The target is the putative bacterial HTH-type transcriptional regulator YbaQ.

Target sequence: MTQRLPNIHPGDILLEDFIEPMGLTKNGLATAIGVPATRIGEIARGARSITADTDLRLSRFFGTSEGYWLRLQNAYDLEQAKRGQRYDGIRPYAA

Starting antibody Fv, numbered sequentially along each chain: VH: QVQLVQSGAEVKKPGASVKVSCKGSGYTSLAFFLHWVRQAPGQRLEWIGEILYGQGAAKYNQKFKGRVTLTVDISASTAYMELSSLRSEDTAVYYCAREEHLILSFVLLIWGQGTLVTVSS VL: DVVMTQSPLSLPVTPGEPASISCRSSQSLLESLGINNLNWYLQKPGQSPQLLIYGASNRFSGVPDRFSGSGSGTDFTLKISRVEAEDVGVYYCMQVKQTPWTFGQGTKVEIK

In silico complex, binder last:
Amino acid sequence: MTQRLPNIHPGDILLEDFIEPMGLTKNGLATAIGVPATRIGEIARGARSITADTDLRLSRFFGTSEGYWLRLQNAYDLEQAKRGQRYDGIRPYAA
Amino acid sequence: QVQLVQSGAEVKKPGASVKVSCKGSGYTSLAFFLHWVRQAPGQRLEWIGEILYGQGAAKYNQKFKGRVTLTVDISASTAYMELSSLRSEDTAVYYCAREEHLILSFVLLIWGQGTLVTVSS
Amino acid sequence: DVVMTQSPLSLPVTPGEPASISCRSSQSLLESLGINNLNWYLQKPGQSPQLLIYGASNRFSGVPDRFSGSGSGTDFTLKISRVEAEDVGVYYCMQVKQTPWTFGQGTKVEIK
């Protein structure tokens, strides 16, 4: 029986792949990118979505391509929606 | 060190399906995109799709819409690409590749050795 | 889809001579932050592709300094200052600006 994979919030990736391995702190990162420390803390625990503003700040600081964080956020948001309800009752447009 | 090892070559008839595996070792995180790319004999490389490994969300090249499915079995450290309704033009070497996300541009850095899929009657 | 066009498609070279490969995209690959989403790969005979250049101009770790990348927007160039026998293979440019990610046709470099 296949168990459903956990839905990984982009904040998990930020914490586990960037902040912790680079020896940063959440407060240190927030200061470095010019945002309130609460924003980084909320993102890291999965309580806040990454916005375009945050994506651009993180991308600049870490040297990732713009849109990387939004790509992760979109994956999370779409999967959360699919776990909450079904959409296959909507008829595709036939043009 | 991350390594990707793919399943062996396959010979298939038109209309069949094939499922290629990509077993990883050395992963320190589940939070990466794994991509599938193919190369028909003498042709350019062609992107098939990607999967967010630890989460399972997949995105596909529209060229393959409805025929390709990407999945992950985390307990086996293995990703799969299944291609259905095979045609002779699907004959190609199929690669899995892991995206590196700490570099300025998205890059496919770690590649599997490739899996030849031959579709012939 | 972003169409990637390489030239030449075949490039026979004499060892020690320079080589130059052009790659053009149907749309700009330049991000608002100044990054070009263009990578170069070498596929040696019988091998998987290997990364040479990322972000149009950055050599990947371990790639010899005879390889260099340049260009921005829609027009990119890979240069090999002095071709060696080990450089034989097919060179691909790849755009990573938008899905589907797309490759050029490839340039086969071979010793004449």
């Amino acid at each position: 029986m296949t168990q459903r994979l956990p839905n990984i919030h982009p904040g998990d990736i930020l914490l586990e792949d960037f902040i912790e391995p680079m020896g940063l702190t959440k407060n240190g990162l927030a200061t470095a990118i010019g945002v309130p420390a609460t924003r980084i803390g909320e993102i890291a625990r999965g309580a806040r979505s990454i916005t375009a503003d945050t994506d651009l700040r993180l991308s600049r600081f870490f040297g990732t391509s713009e849109g990387y964080w939004l790509r992760l956020q979109n994956a999370y948001d779409l999967e959360q929606a699919k776990r909450g309800q079904r959409y296959d009752g909507i008829r595709p447009y036939a043009a | 060190q991350v390594q990707l090892v793919q399943s062996g070559a396959e010979v298939k008839k038109p209309g069949a399906s094939v499922k290629v595996s990509c077993k990883g070792s050395g992963y320190t995180s589940l939070a990466f995109f794994l991509h599938w790319v193919r190369q028909a004999p003498g042709q350019r490389l062609e992107w098939i799709g990607e999967i967010l490994y630890g989460q399972g969300a997949a995105k596909y090249n529209q060229k393959f819409k409805g025929r390709v499915t990407l999945t992950v079995d985390i307990s086996a450290s293995t990703a799969y690409m299944e291609l259905s309704s095979l045609r002779s033009e699907d004959t190609a070497v199929y690669y899995c590749a892991r995206e590196e996300h700490l570099i300025l541009s998205f890059v496919l850095l770690i590649w599997g050795q490739g899996t030849l899929v031959t579709v012939s009657s | 889809d972003v169409v990637m066009t390489q030239s030449p498609l075949s490039l026979p070279v004499t060892p020690g001579e320079p080589a130059s490969i052009s790659c053009r995209s149907s749309q700009s690959l330049l991000e608002s932050l100044g990054i070009n989403n263009l990578n170069w790969y070498l596929q040696k005979p019988g091998q998987s592709p290997q990364l040479l250049i990322y972000g149009a101009s950055n050599r990947f770790s371990g790639v010899p300094d005879r390889f260099s990348g340049s260009g921005s927007g829609t027009d990119f160039t890979l240069k090999i200052s002095r071709v060696e026998a080990e450089d034989v293979g097919v060179y691909y440019c790849m755009q990573v600006k938008q899905t589907p990610w797309t490759f050029g046709q490839g340039t086969k470099v071979e010793i004449k």

Every structure here, like every gain, loss or tie in binding, is computed rather than measured.

We begin with heavy G54S, at a CDR-H2 glycine that grazes target L5, P6 and I8. With this mutation, predicted binding gets worse, so the starting Fv remains the working design. The variant has no reliable pose, but a small polar group may be a poor match for those hydrophobic neighbours.

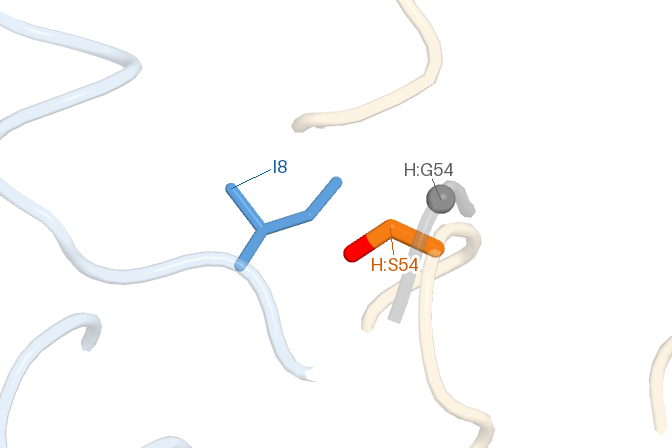
Heavy G54S beside target I8, with the old side chain gray, the new one orange and the target blue. The close-ups each come from a single predicted structure, whose polar contacts are dashed; the text counts only contacts that most of the models share.

Light N37Y replaces a CDR-L1 asparagine that hydrogen-bonds to target S65. The takeaway is that modelled binding deteriorates sharply, and the asparagine stays. The complex cannot be placed with confidence; possibly the ring is too bulky to preserve that short polar contact.

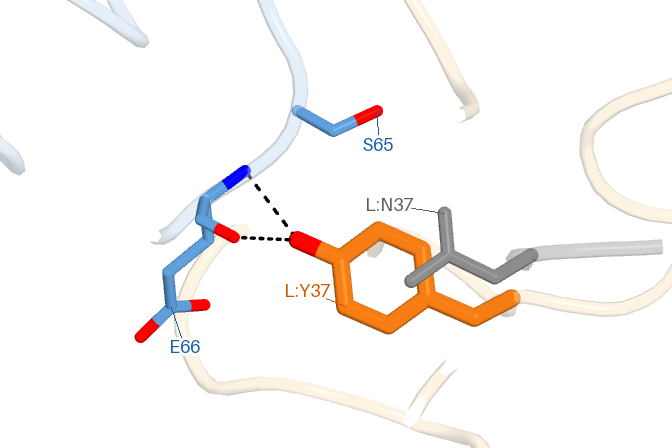
Light N37Y with target S65 and E66.

Heavy F106L changes a CDR-H3 phenylalanine lying against target S65, Y68 and R71. Predicted affinity increases, and this becomes the working design. The leucine only brushes S65 and R71, but heavy F33 now reaches target Y68, while heavy H101 meets target T64 and hydrogen-bonds to the S65 backbone. Although heavy L102 loses target F18, the smaller side chain seems to let its neighbours settle closer.

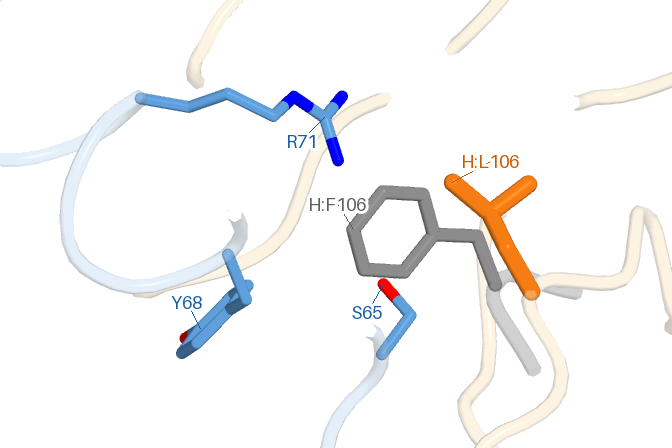
Heavy F106L with target S65, Y68 and R71.

In heavy G54D+E99Q+L104D, the original glycine sits near target I8, the glutamate forms a salt bridge with target R71, and the leucine rests on target G63, sharing a backbone hydrogen bond with it. Together these mutations severely compromise computed affinity, and none is kept. No dependable pose emerges. Losing the salt bridge is a plausible cost, but it cannot be separated from the two new carboxylates.

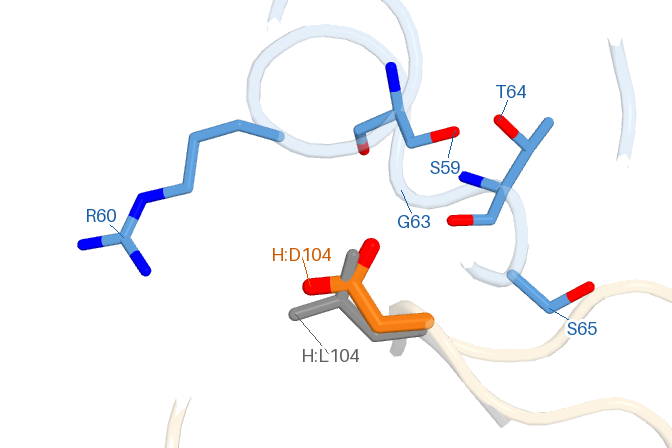
Heavy L104D, laid onto the earlier design's pose, with target S59, R60 and G63 to S65.

Heavy F33N+G54R with light E31H alters the CDR-H1 ring covering target Y68, R71 and L72, the glycine near target I8, and a glutamate close to the like-charged target E66. Here, binding is predicted to get much worse, and the variant is dropped. With no trustworthy structure, I can only suspect the lost aromatic packing as one contributor.

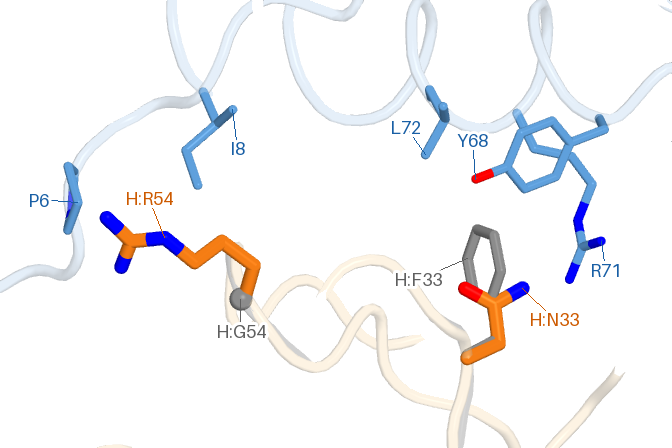
Heavy F33N+G54R, laid onto the earlier design's pose, with target P6, I8, Y68, R71 and L72.

Heavy L104Y puts an aromatic ring in place of the leucine on target G63. The upshot is that predicted binding holds steady, so leucine remains. Tyrosine keeps the backbone bond, spreads onto target S59 and R60, and hydrogen-bonds to the R60 backbone. Those extra contacts apparently bring no net benefit.

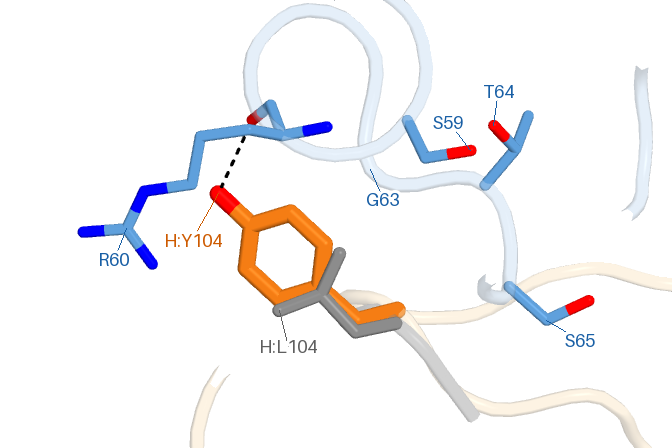
Heavy L104Y with target S59, R60 and G63 to S65.

Heavy H35A trims a CDR-H1 histidine that only just reaches target R71. Computed affinity falls far below that of the working design, which keeps its histidine. Alanine makes no lasting target contact, but so small a loss hardly explains the result. The histidine may instead support the surrounding loops, including heavy E50 and E99, which both pair with R71.

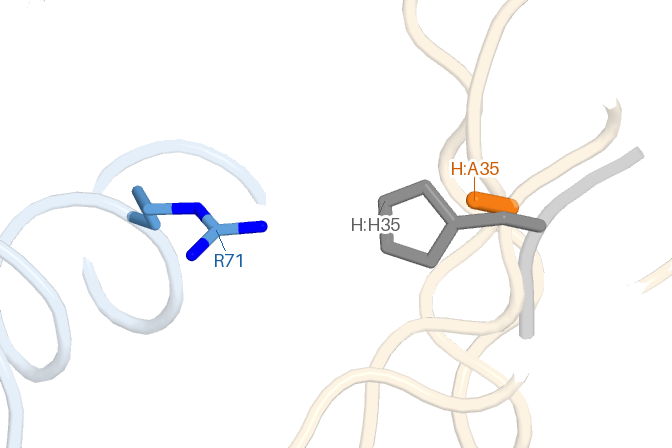
Heavy H35A with target R71.

Light L33Q swaps a CDR-L1 leucine resting on target L56 for a polar residue. Expected affinity is essentially conserved, and the working design is unchanged. Glutamine skims target L56, R60 and E66, which suggests that this spot tolerates looser packing.

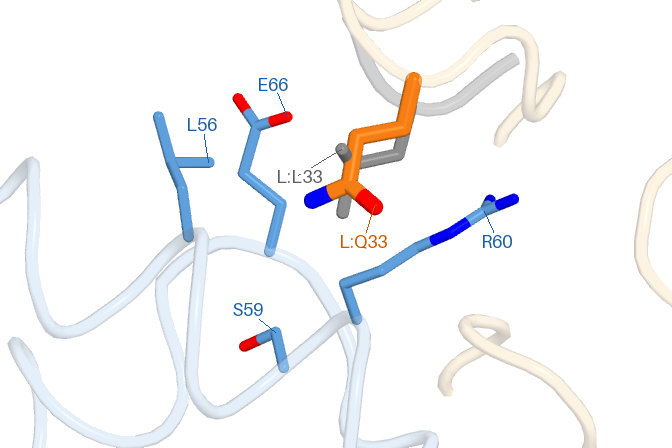
Light L33Q with target L56, S59, R60 and E66.

Heavy L104E brings a negative charge to where leucine meets target G63. In this case, modelled binding gets much worse, and the mutation is set aside. The backbone bond survives, but the packing on G63 goes. Heavy S29 and H101 also lose hydrogen bonds to target D17 and S65, respectively, and heavy F33 leaves target Y68. New contacts, including heavy A31 with target I8 and light L33 with target R60, suggest a shifted interface whose gains do not cover its losses.

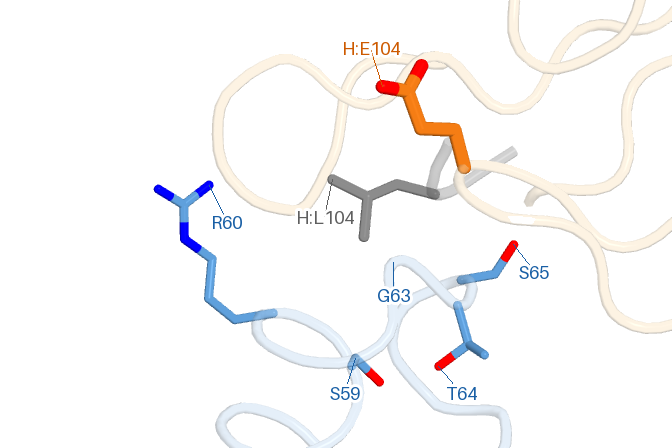
Heavy L104E with target S59, R60 and G63 to S65.

Heavy F33D+G56F+L106S changes the ring over target Y68, R71 and L72, a glycine grazing target L5, and the leucine near target S65 and R71. The verdict is a steep deterioration in predicted binding, and nothing carries forward. The pose is too uncertain to interpret. A carboxylate in place of the ring could be costly, though either accompanying mutation might matter too.

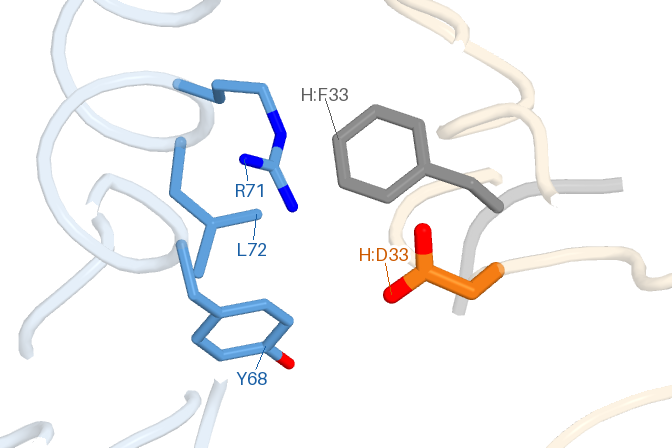
Heavy F33D with target Y68, R71 and L72.

Heavy G54I returns to the glycine beside target L5, P6 and I8. Modelled affinity rises, and the mutation joins the working design. Isoleucine sits against I8. Given that serine fares worse here, the gain probably comes from adding hydrophobic surface rather than from simply having a side chain.

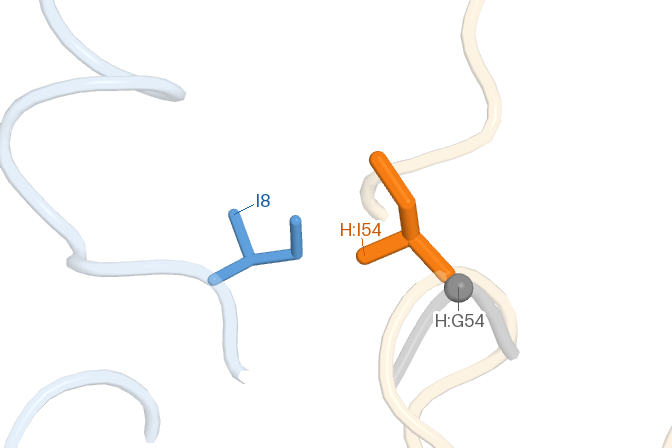
Heavy G54I with target I8.

Light E31D shortens the glutamate that now lies against target E66. It gives an improved predicted affinity and is kept. Aspartate still touches E66, with the like charges still close, while heavy L104 gains contact with target R60. The shorter side chain may ease crowding or repulsion, but the local contacts do not establish that.

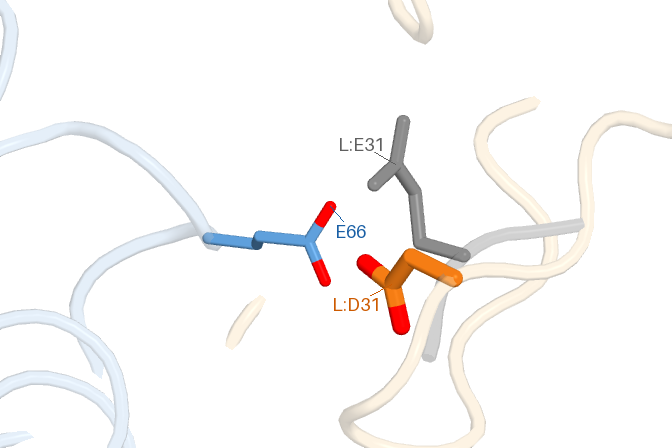
Light E31D with target E66.

Heavy L104E comes up again, in a working design whose leucine touches both target R60 and G63. This time, computed binding stays about where it was, and leucine is retained. Glutamate preserves both contacts and the backbone bond, and adds a salt bridge to R60. That pairing may offset the cost of the charge, so the effect of this mutation appears to depend on the rest of the binder.

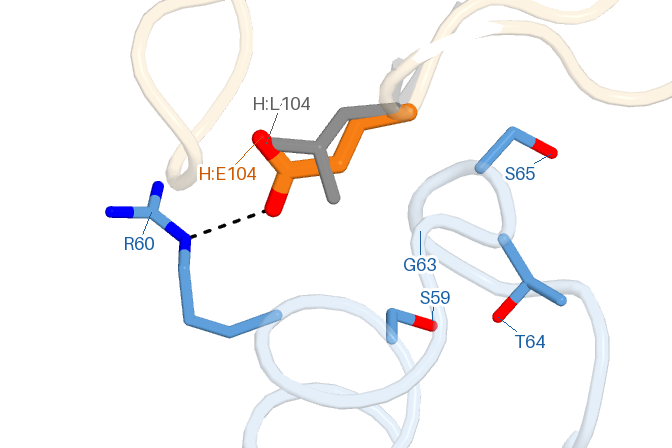
Heavy L104E with target S59, R60 and G63 to S65.

Heavy S29H replaces the CDR-H1 serine that hydrogen-bonds to target D17. On balance, predicted binding holds level, and serine stays. Histidine makes only glancing contact with D17, and framework residue heavy I74 loses target L5. Neither interaction seems essential.

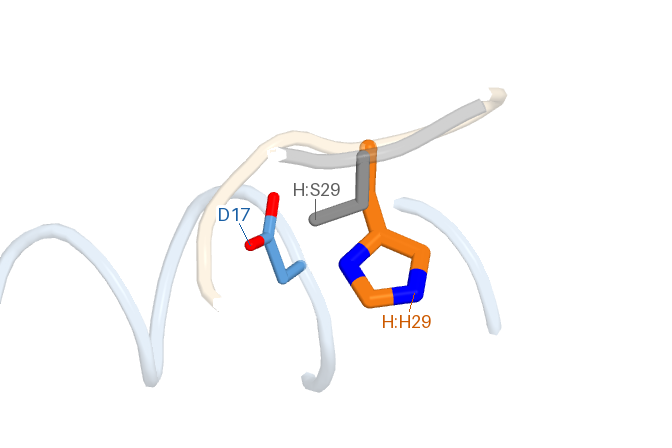
Heavy S29H with target D17.

Heavy A57D+L106F with light S32E changes an alanine on target A75, the leucine near target S65 and R71, and a serine that holds target E66 through backbone and side-chain hydrogen bonds. Expected affinity drops far below the working design's, and the set is discarded. The aspartate still meets A75, the phenylalanine only brushes S65 and R71, and heavy Q55 loses its bond to target N7. Light E32 reaches target L56 but keeps only the backbone bond to E66. Another acid near E66 and the reversal of heavy F106L are both plausible causes.

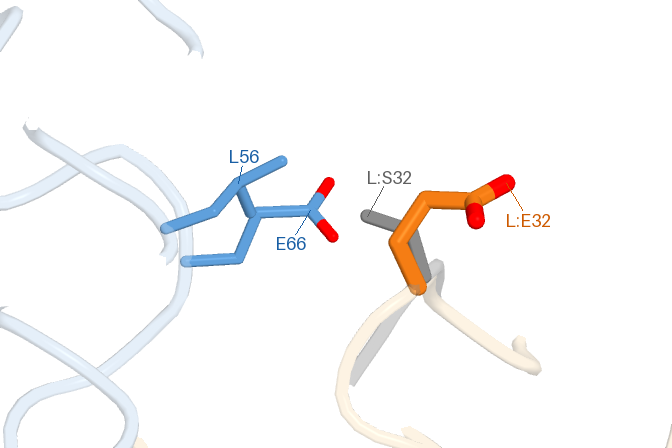
Light S32E with target L56 and E66.

Heavy I54Y+L104G with light W101Y replaces the isoleucine on target I8, the leucine on target R60 and G63, and a CDR-L3 tryptophan with no persistent target contact. The combination improves predicted affinity and becomes the working design. Heavy Y54 spans target I8, I13 and L72, heavy G104 keeps just the backbone bond to G63, and light Y101 grazes target R71. Heavy Q55 loses its bond to target N7. Broader hydrophobic coverage is an attractive explanation, but no variant isolates any of these mutations.

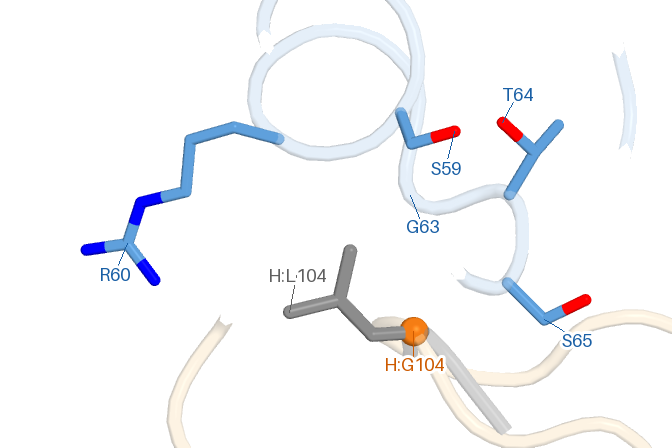
Heavy L104G with target S59, R60 and G63 to S65.

That variant is the best overall, with predicted binding far better than at the start. Relative to the starting Fv, it carries heavy G54Y+L104G+F106L and light E31D+W101Y.

Final sequence: VH: QVQLVQSGAEVKKPGASVKVSCKGSGYTSLAFFLHWVRQAPGQRLEWIGEILYYQGAAKYNQKFKGRVTLTVDISASTAYMELSSLRSEDTAVYYCAREEHLIGSLVLLIWGQGTLVTVSS VL: DVVMTQSPLSLPVTPGEPASISCRSSQSLLDSLGINNLNWYLQKPGQSPQLLIYGASNRFSGVPDRFSGSGSGTDFTLKISRVEAEDVGVYYCMQVKQTPYTFGQGTKVEIK

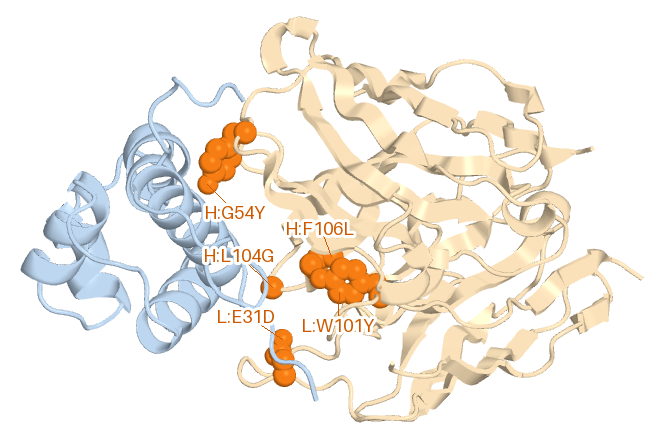
The whole final complex, with the target pale blue, the binder pale orange and side chains that differ from the start as orange spheres.

For YbaQ, the predictions favor an interface centred on the helix bearing Y68, R71 and L72. Acids at heavy 50 and 99 pair with R71, an aromatic at heavy 33 covers that helical face, and heavy L52 meets L72. Alongside them, heavy 54 does best with a substantial hydrophobic or aromatic side chain against target I8. Leucine is preferred to phenylalanine at heavy 106, with heavy H101 engaging target T64, S65 and Y68. Heavy H35 is worth keeping despite its slight contact.

Toward the target's G63 to E66 loop, the models favor small polar residues: light D31, S32 and N37. Heavy 104 supplies a backbone bond to G63 and accommodates very different sizes, though an acid there is unreliable. The predictions argue against serine at heavy 54 and tyrosine at light 37. Less certainly, since the evidence comes from combined mutations, they also discourage polar replacements for heavy F33, neutralizing heavy E99, and adding negative charge beside target E66.